Scientist: The target is a cold-shock protein from Hyphomicrobiales: MCKGTVKHYDGRKGVGIVIPDNGGKDLIIDIKALDRAGLGSPAIGQTLEFDVETDRHGREFAVSLRLT

The starting binder is an antibody Fv, numbered sequentially along each chain: VH: EVKLEESGGGLVQPGGSMKLSCAASGFTFSVASMDWVRQSPEKGLEWVAEIMSKTFNYAIHYAESVKGRFTVSRDDSKSSVYLQMNSLRAEDTGIYYCSGLVNFYWGQGTLVTVSA VL: QVVLTQSPGIMSASPGEKVTITCSASSSLSEIYWFQQKPGTSPKLWIYSTSYLESGVPARFRGSGSGTSYSLTISRMEAEDAATYYCQQTDQVPDTFGGGTKLEIK

Computed backbone of the complex, before any changes:
Amino acid sequence: MCKGTVKHYDGRKGVGIVIPDNGGKDLIIDIKALDRAGLGSPAIGQTLEFDVETDRHGREFAVSLRLT
Amino acid sequence: EVKLEESGGGLVQPGGSMKLSCAASGFTFSVASMDWVRQSPEKGLEWVAEIMSKTFNYAIHYAESVKGRFTVSRDDSKSSVYLQMNSLRAEDTGIYYCSGLVNFYWGQGTLVTVSA
Amino acid sequence: QVVLTQSPGIMSASPGEKVTITCSASSSLSEIYWFQQKPGTSPKLWIYSTSYLESGVPARFRGSGSGTSYSLTISRMEAEDAATYYCQQTDQVPDTFGGGTKLEIK
Repeated sequence: MCKGTVKHYDGRKGVGIVIPDNGGKDLIIDIKALDRAGLGSPAIGQTLEFDVETDRHGREFAVSLRLT
Repeated sequence: EVKLEESGGGLVQPGGSMKLSCAASGFTFSVASMDWVRQSPEKGLEWVAEIMSKTFNYAIHYAESVKGRFTVSRDDSKSSVYLQMNSLRAEDTGIYYCSGLVNFYWGQGTLVTVSA
Repeated sequence: QVVLTQSPGIMSASPGEKVTITCSASSSLSEIYWFQQKPGTSPKLWIYSTSYLESGVPARFRGSGSGTSYSLTISRMEAEDAATYYCQQTDQVPDTFGGGTKLEIK
């Protein structure tokens, strides 16, 4: 369970950046993750909870997005 | 650390062709929209093309000045984006930057010189 | 396409002076981006979504505006702020940049 703050989200390109509270590197969120969570476009500064998944190439994603 | 590295620039005659490459690392390339932006003294920064992520079926847009002559493509398995440039003109001369995630990330650029 | 007009094209400022650079759009936008570029380097994102400072940008910088009128302000000019600044819109295809403002230190 991780928390972070929305840095930016571009609705036309369907992608955004979240700053993790733990000081780790920025994570990408995309429109698919928002749709799966039933969320609309997040605002800059909005706090989210999420899990981190790793793909087969070692890249990390924010998944299971939830409002706090 | 995010890294974008352009390559493939050089000198080419008018009417010639050239292919630029951009290798990306440090972020999730497959969900990011990628852009080519060029810069010249006469026109400053000029957006050239975008290729969107798989979520948007890799939708492509071009600046009117390059439409029909340039082709952008991407290979998500190699985290790379490409720009095929055909029928090159003197006004295409400039530094070509690869840029991603709504221009949050920029490479150092590769110089393309189109000269007779 | 949306035309972004930056003003002034070039200016000088002494250390400690307040600097204001403007970006006017030919149609209403939801937000604008600002980039800083120094000679021999690529542009760097400086201000995003009109008013948010990118990481590492000094607090003396401010972005503001809405609709068709936007500005970048430096409360007190420093020598390291000498650079060319570009505004950009991505609301409408094609994406467009302003013509740039070259800011020099006196």

Where do they meet?

Colleague: Mostly on the target's strands, at K7, H8, D10, V15, I17, I28, D30, R59 and F61, along with loop residues R12, K13 and I44 and helical K32. All structures and binding effects here are predictions, not measurements.

Scientist: Take VH F104P with VL Y48S. F104 rests on the target's K7, H8 and I17, and Y48 on K7 and H8. Is the pair enhancing, neutral or detrimental?

Colleague: Detrimental, by prediction, with no reliable pose to inspect. Two rings covering the same patch are removed, and proline also constrains CDR-H3, so either change could be responsible.

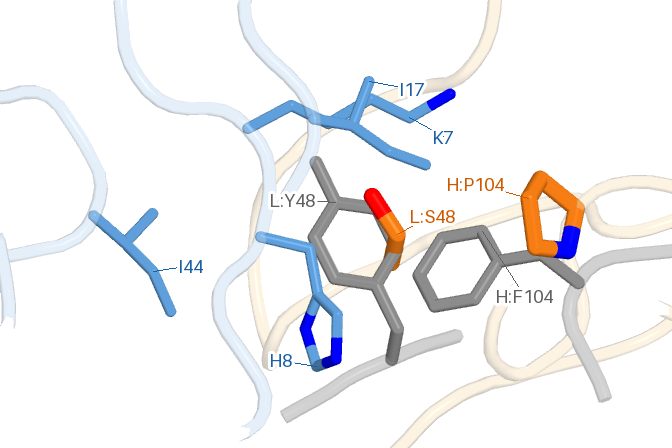
VH F104P and VL Y48S by target K7, H8, I17 and I44, with old side chains gray, new ones orange and target residues blue. Each close-up shows one of several predicted models, with close polar atoms joined by dashes; only those that persist from model to model count as bonds in the text.

Scientist: VH F27 contacts target I28, and VL S49 hydrogen-bonds to target H8. Suppose they become F27L and S49F. What happens?

Colleague: Predicted binding weakens, and the new contacts are uncertain. Leucine may cover I28 less well, or phenylalanine, which lacks serine's hydroxyl, may crowd H8.

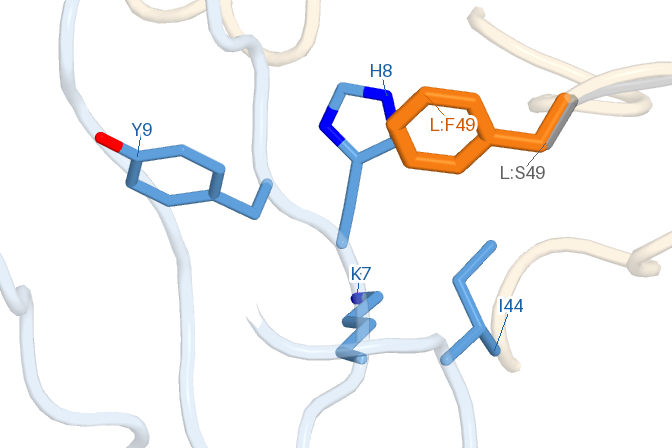
VL S49F laid onto the earlier design's pose, near target K7, H8, Y9 and I44.

Scientist: VH T28 lies against target F61. Does T28I favour or disfavour binding?

Colleague: Neither, in the model. Isoleucine also meets F61 but finds no new partner, so its extra carbon apparently adds little.

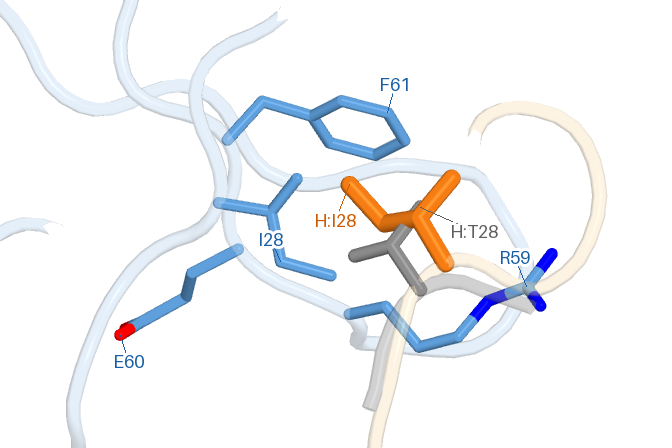
VH T28I with target I28, R59, E60 and F61.

Scientist: VL Y52 leans on target I44. Does Y52F enhance binding?

Colleague: No, predicted binding is about the same. The hydroxyl may be dispensable beside a nonpolar partner, though the pose is too uncertain to confirm that the ring stays put.

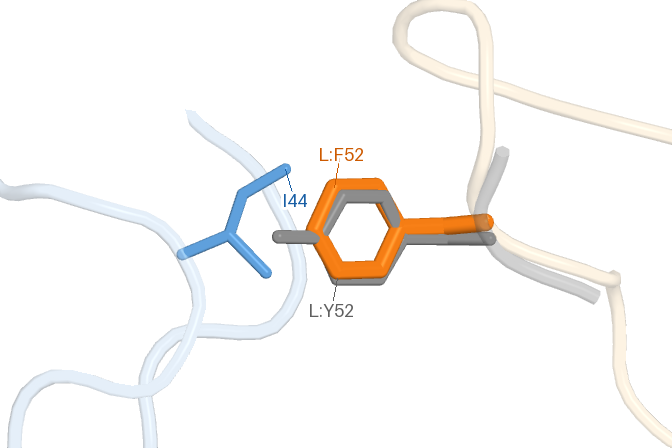
VL Y52F beside target I44.

Scientist: VH V102 sits against target H8 and D10, and VL Y48 against K7 and H8. Is binding lost with V102Y plus Y48D?

Colleague: It's predicted to decline, with no dependable structure. Aspartate might seem suited to K7, but it gives up the ring's broad surface, while tyrosine may be too bulky at VH 102.

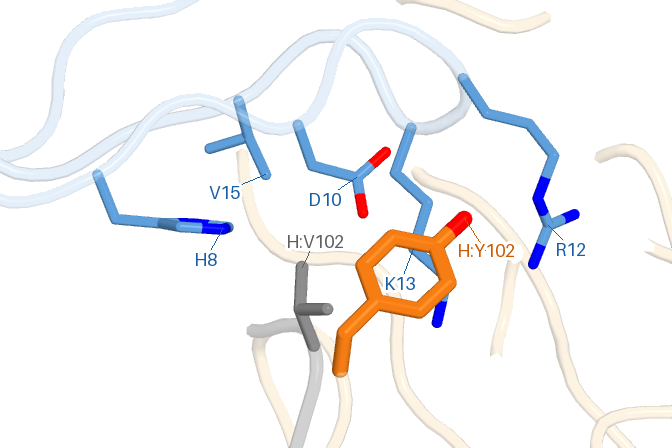
VH V102Y laid onto the earlier design's pose, among target H8, D10, R12, K13 and V15.

Scientist: How would you classify VH F27D, F29W, S33D and F104I together? In the target, F27 touches I28, F29 grazes R59, S33 meets K13, and F104 covers K7, H8 and I17.

Colleague: As detrimental in the prediction, which settles on no clear pose. Aspartate could complement K13, but it's a poor partner for nonpolar I28, and isoleucine lacks F104's flat face. The effects can't be separated.

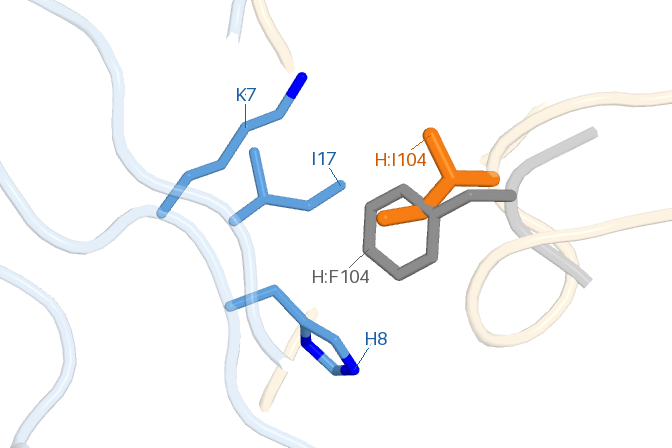
VH F104I with target K7, H8 and I17.

Scientist: VH T55 touches target K32. What would T55V do?

Colleague: Very little, computationally. Valine has nearly the same shape and keeps the K32 contact, suggesting the hydroxyl isn't needed.

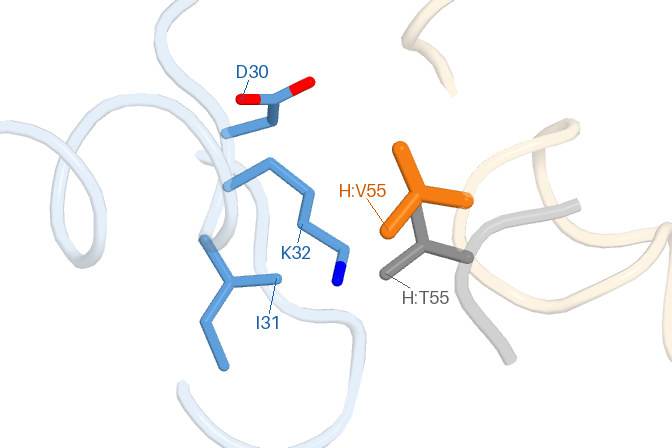
VH T55V near target D30, I31 and K32.

Scientist: VH F56 rests on target K13 and G14. Is F56E favourable or unfavourable?

Colleague: The prediction says neither. Glutamate keeps K13, leaves G14 and forms a salt bridge with target K32, while VH T55 picks up target D30. Those gains may just offset the lost ring, so the starting design remains the best design so far.

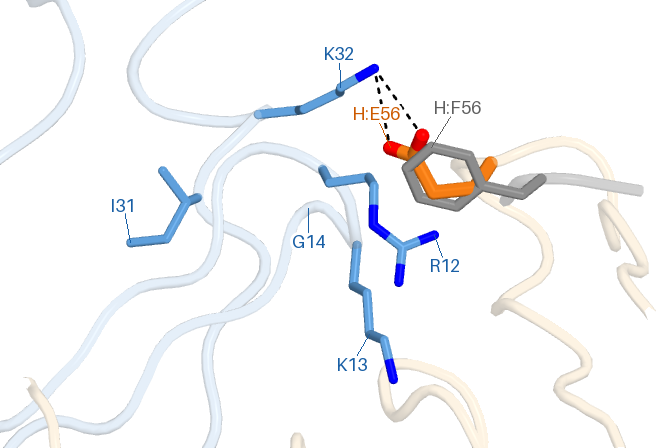
VH F56E amid target R12, K13, G14, I31 and K32.

Scientist: Do VH F27Y, L101E and F104H with VL Y52N enhance binding? On the target, F27 contacts I28, L101 contacts V15 and I28, F104 spans K7, H8 and I17, and Y52 meets I44.

Colleague: No, they reduce predicted binding and leave the pose unresolved. All four add polarity against largely nonpolar surfaces. Burying a charge beside V15 and I28 looks costly, although that change isn't isolated.

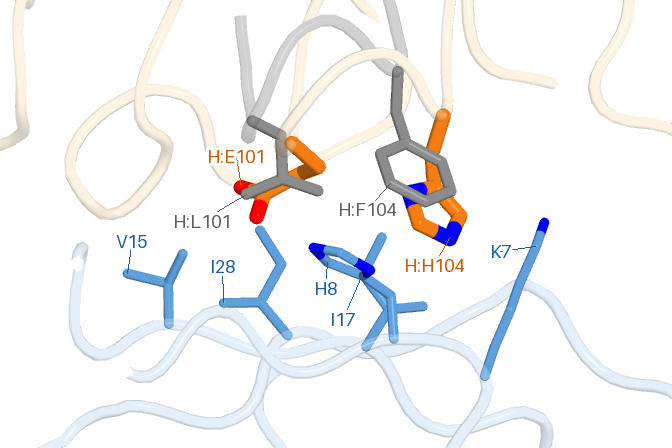
VH F104H and L101E with target K7, H8, V15, I17 and I28.

Scientist: VH T28 contacts target F61, and VL T90 has a backbone hydrogen bond with target R12. Is binding lost with T28V and T90S?

Colleague: No, the model shows a gain, making this the best design so far. V28 touches target R59 as well as F61, while S90 only brushes R12 and K13. Valine may fit more neatly than isoleucine did, but the serine could equally account for the gain. Both carry forward.

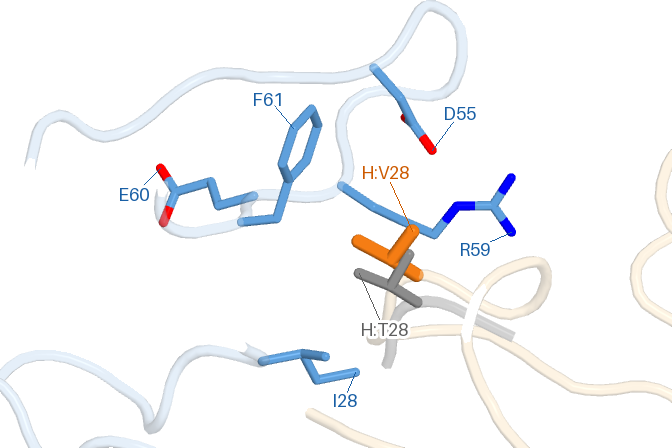
VH T28V with target I28, D55, R59, E60 and F61.

Scientist: On that background, classify VH F56I, replacing the ring on target K13 and G14.

Colleague: Neutral, as computed, so F56 stays. Isoleucine keeps only K13. Elsewhere, VH V31 reaches target I28 and VL S90 hydrogen-bonds to R12, perhaps compensating. With both glutamate and isoleucine tolerated, position 56 seems permissive.

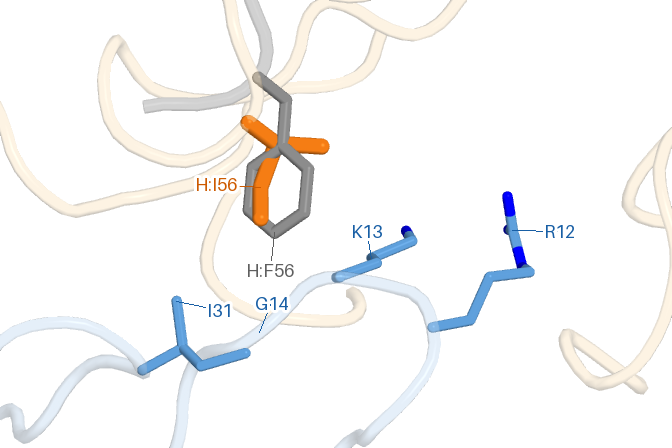
VH F56I near target R12, K13, G14 and I31.

Scientist: Suppose VH F29L, E50T and V102I join VL Y48L. F29 skims target R59, E50 forms salt bridges with R12 and K13, V102 touches H8 and D10, and Y48 now rests on K7. What follows?

Colleague: Predicted binding weakens sharply, and no trustworthy pose emerges. Threonine can't replace E50's charge pairing, which is a plausible cause, but the other three changes may contribute.

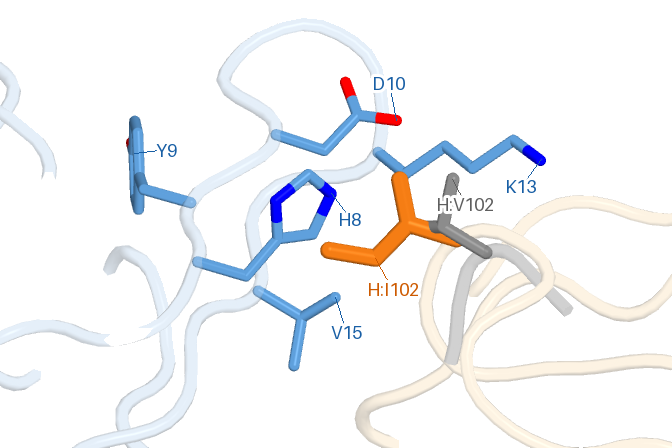
VH V102I with target H8, Y9, D10, K13 and V15.

Scientist: VH F104 still covers target K7, H8 and I17, while VL S49 now just grazes H8 and I44. Do F104L and S49E favour or disfavour binding?

Colleague: They're predicted to disfavour it strongly, with the contacts left undetermined. Leucine may not reproduce the ring's fit, and glutamate brings bulk and charge near I44. Every design replacing F104 has fared worse, though always with other changes alongside.

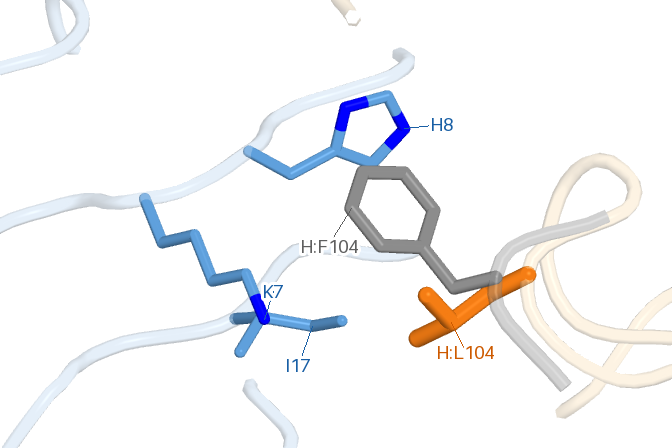
VH F104L against target K7, H8 and I17.

Scientist: VH V31 sits on target D30. Does V31S enhance binding?

Colleague: No, modelled binding drops. Serine makes only glancing contact with target V15, I28 and D30. As the sole change, it suggests that valine's nonpolar bulk is useful here, even beside an acid.

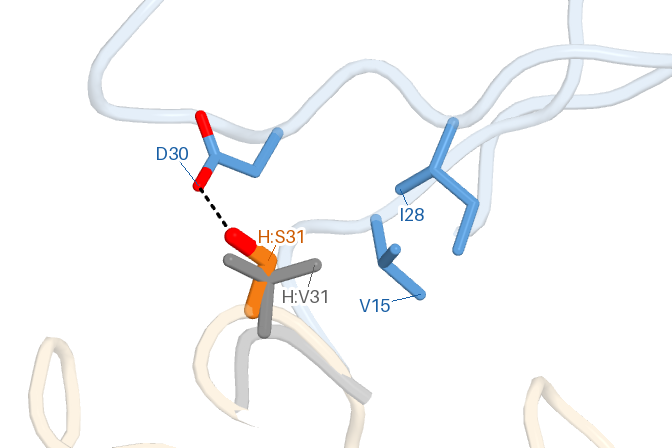
VH V31S with target V15, I28 and D30.

Scientist: VL Y33 both lies against target H8 and hydrogen-bonds to it. Is binding lost with Y33W?

Colleague: No, it's predicted to improve, and W33 joins the best design so far. Tryptophan stays against H8 without the hydrogen bond, and the salt bridge from VL D95 to target R12 also disappears. The broader ring presumably covers histidine well enough to outweigh both losses.

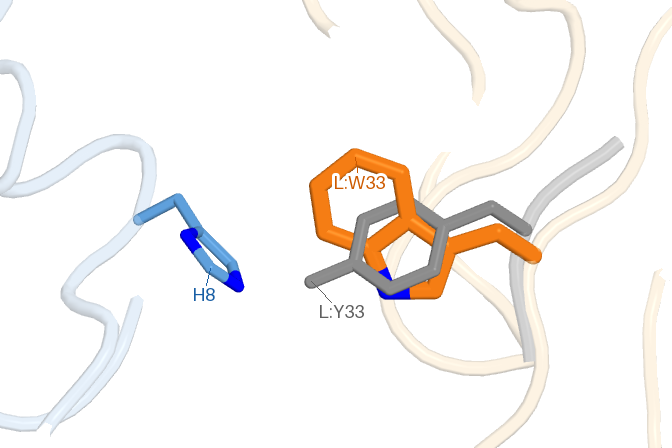
VL Y33W beside target H8.

Scientist: Now classify VH A32V, S33A and T55S with VL D95E. S33 touches target K13 and T55 touches K32, while A32 and D95 have no steady partner at this stage.

Colleague: Enhancing, by prediction, so all four enter the best design so far. V32 lightly touches target V15 and I28, A33 and S55 keep their positions' contacts, and E95 forms salt bridges with both R12 and K13. Glutamate's longer reach is an attractive explanation, but its share isn't established.

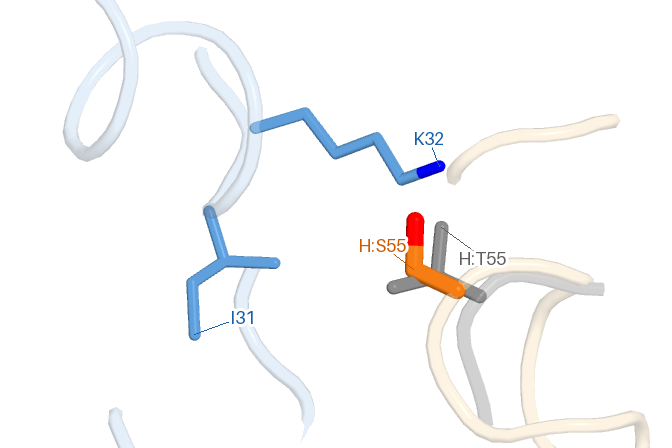
VH T55S near target I31 and K32.

Scientist: VL I32 has no consistent contact with the target. What would I32L do?

Colleague: Predicted binding hardly moves. Leucine doesn't engage the target either, which probably explains it, and I32 stays.

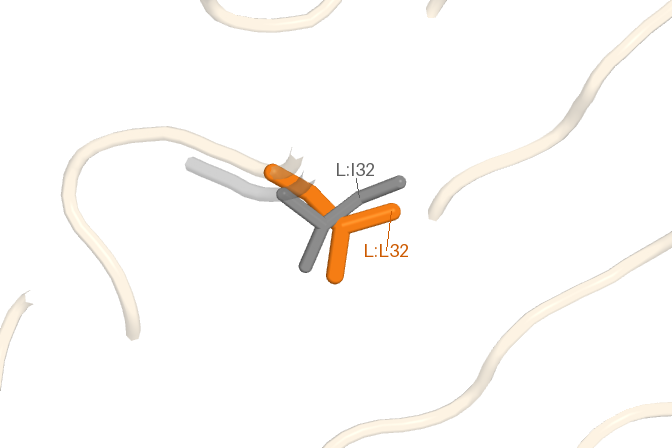
VL I32L, with no target residue close enough to be drawn.

Scientist: Which design is best overall?

Colleague: The one with VH T28V, A32V, S33A and T55S, and VL Y33W, T90S and D95E. Its predicted binding is far better than the starting design's, with moderate confidence in the interface.

Its sequence is: VH: EVKLEESGGGLVQPGGSMKLSCAASGFVFSVVAMDWVRQSPEKGLEWVAEIMSKSFNYAIHYAESVKGRFTVSRDDSKSSVYLQMNSLRAEDTGIYYCSGLVNFYWGQGTLVTVSA VL: QVVLTQSPGIMSASPGEKVTITCSASSSLSEIWWFQQKPGTSPKLWIYSTSYLESGVPARFRGSGSGTSYSLTISRMEAEDAATYYCQQSDQVPETFGGGTKLEIK

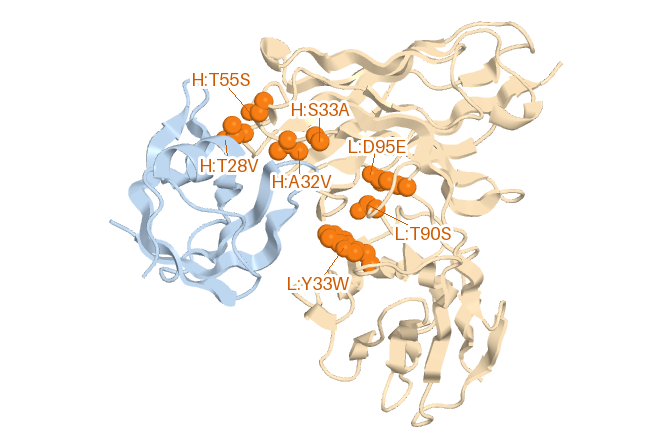
The whole final complex, target pale blue and binder pale orange, with side chains that differ from the start as orange spheres.

Scientist: So what does this target want from a binder?

Colleague: The predictions favour aromatic cover around its K7, H8 and I17, supplied by VH F104, VL Y48 and VL W33, with small VH V102 and VL S49 nearby. Its basic residues suit acids: VH E50 pairs with R12, VH D35 with K13, VL E95 with both, and VL E54 with K7. Nonpolar side chains suit the rest, with VH L101 on V15, I17 and I28, VH F27 on I28, VH V28 on F61 and VH V31 on D30. VH 55 and 56 allow some variety.

They argue against shrinking VH V31 to serine. Less directly, since these changes came in groups, they argue against replacing VH F104 or VL Y48, enlarging VH V102 or VL S49, removing VH E50's charge, or putting acids against the target's V15 and I28.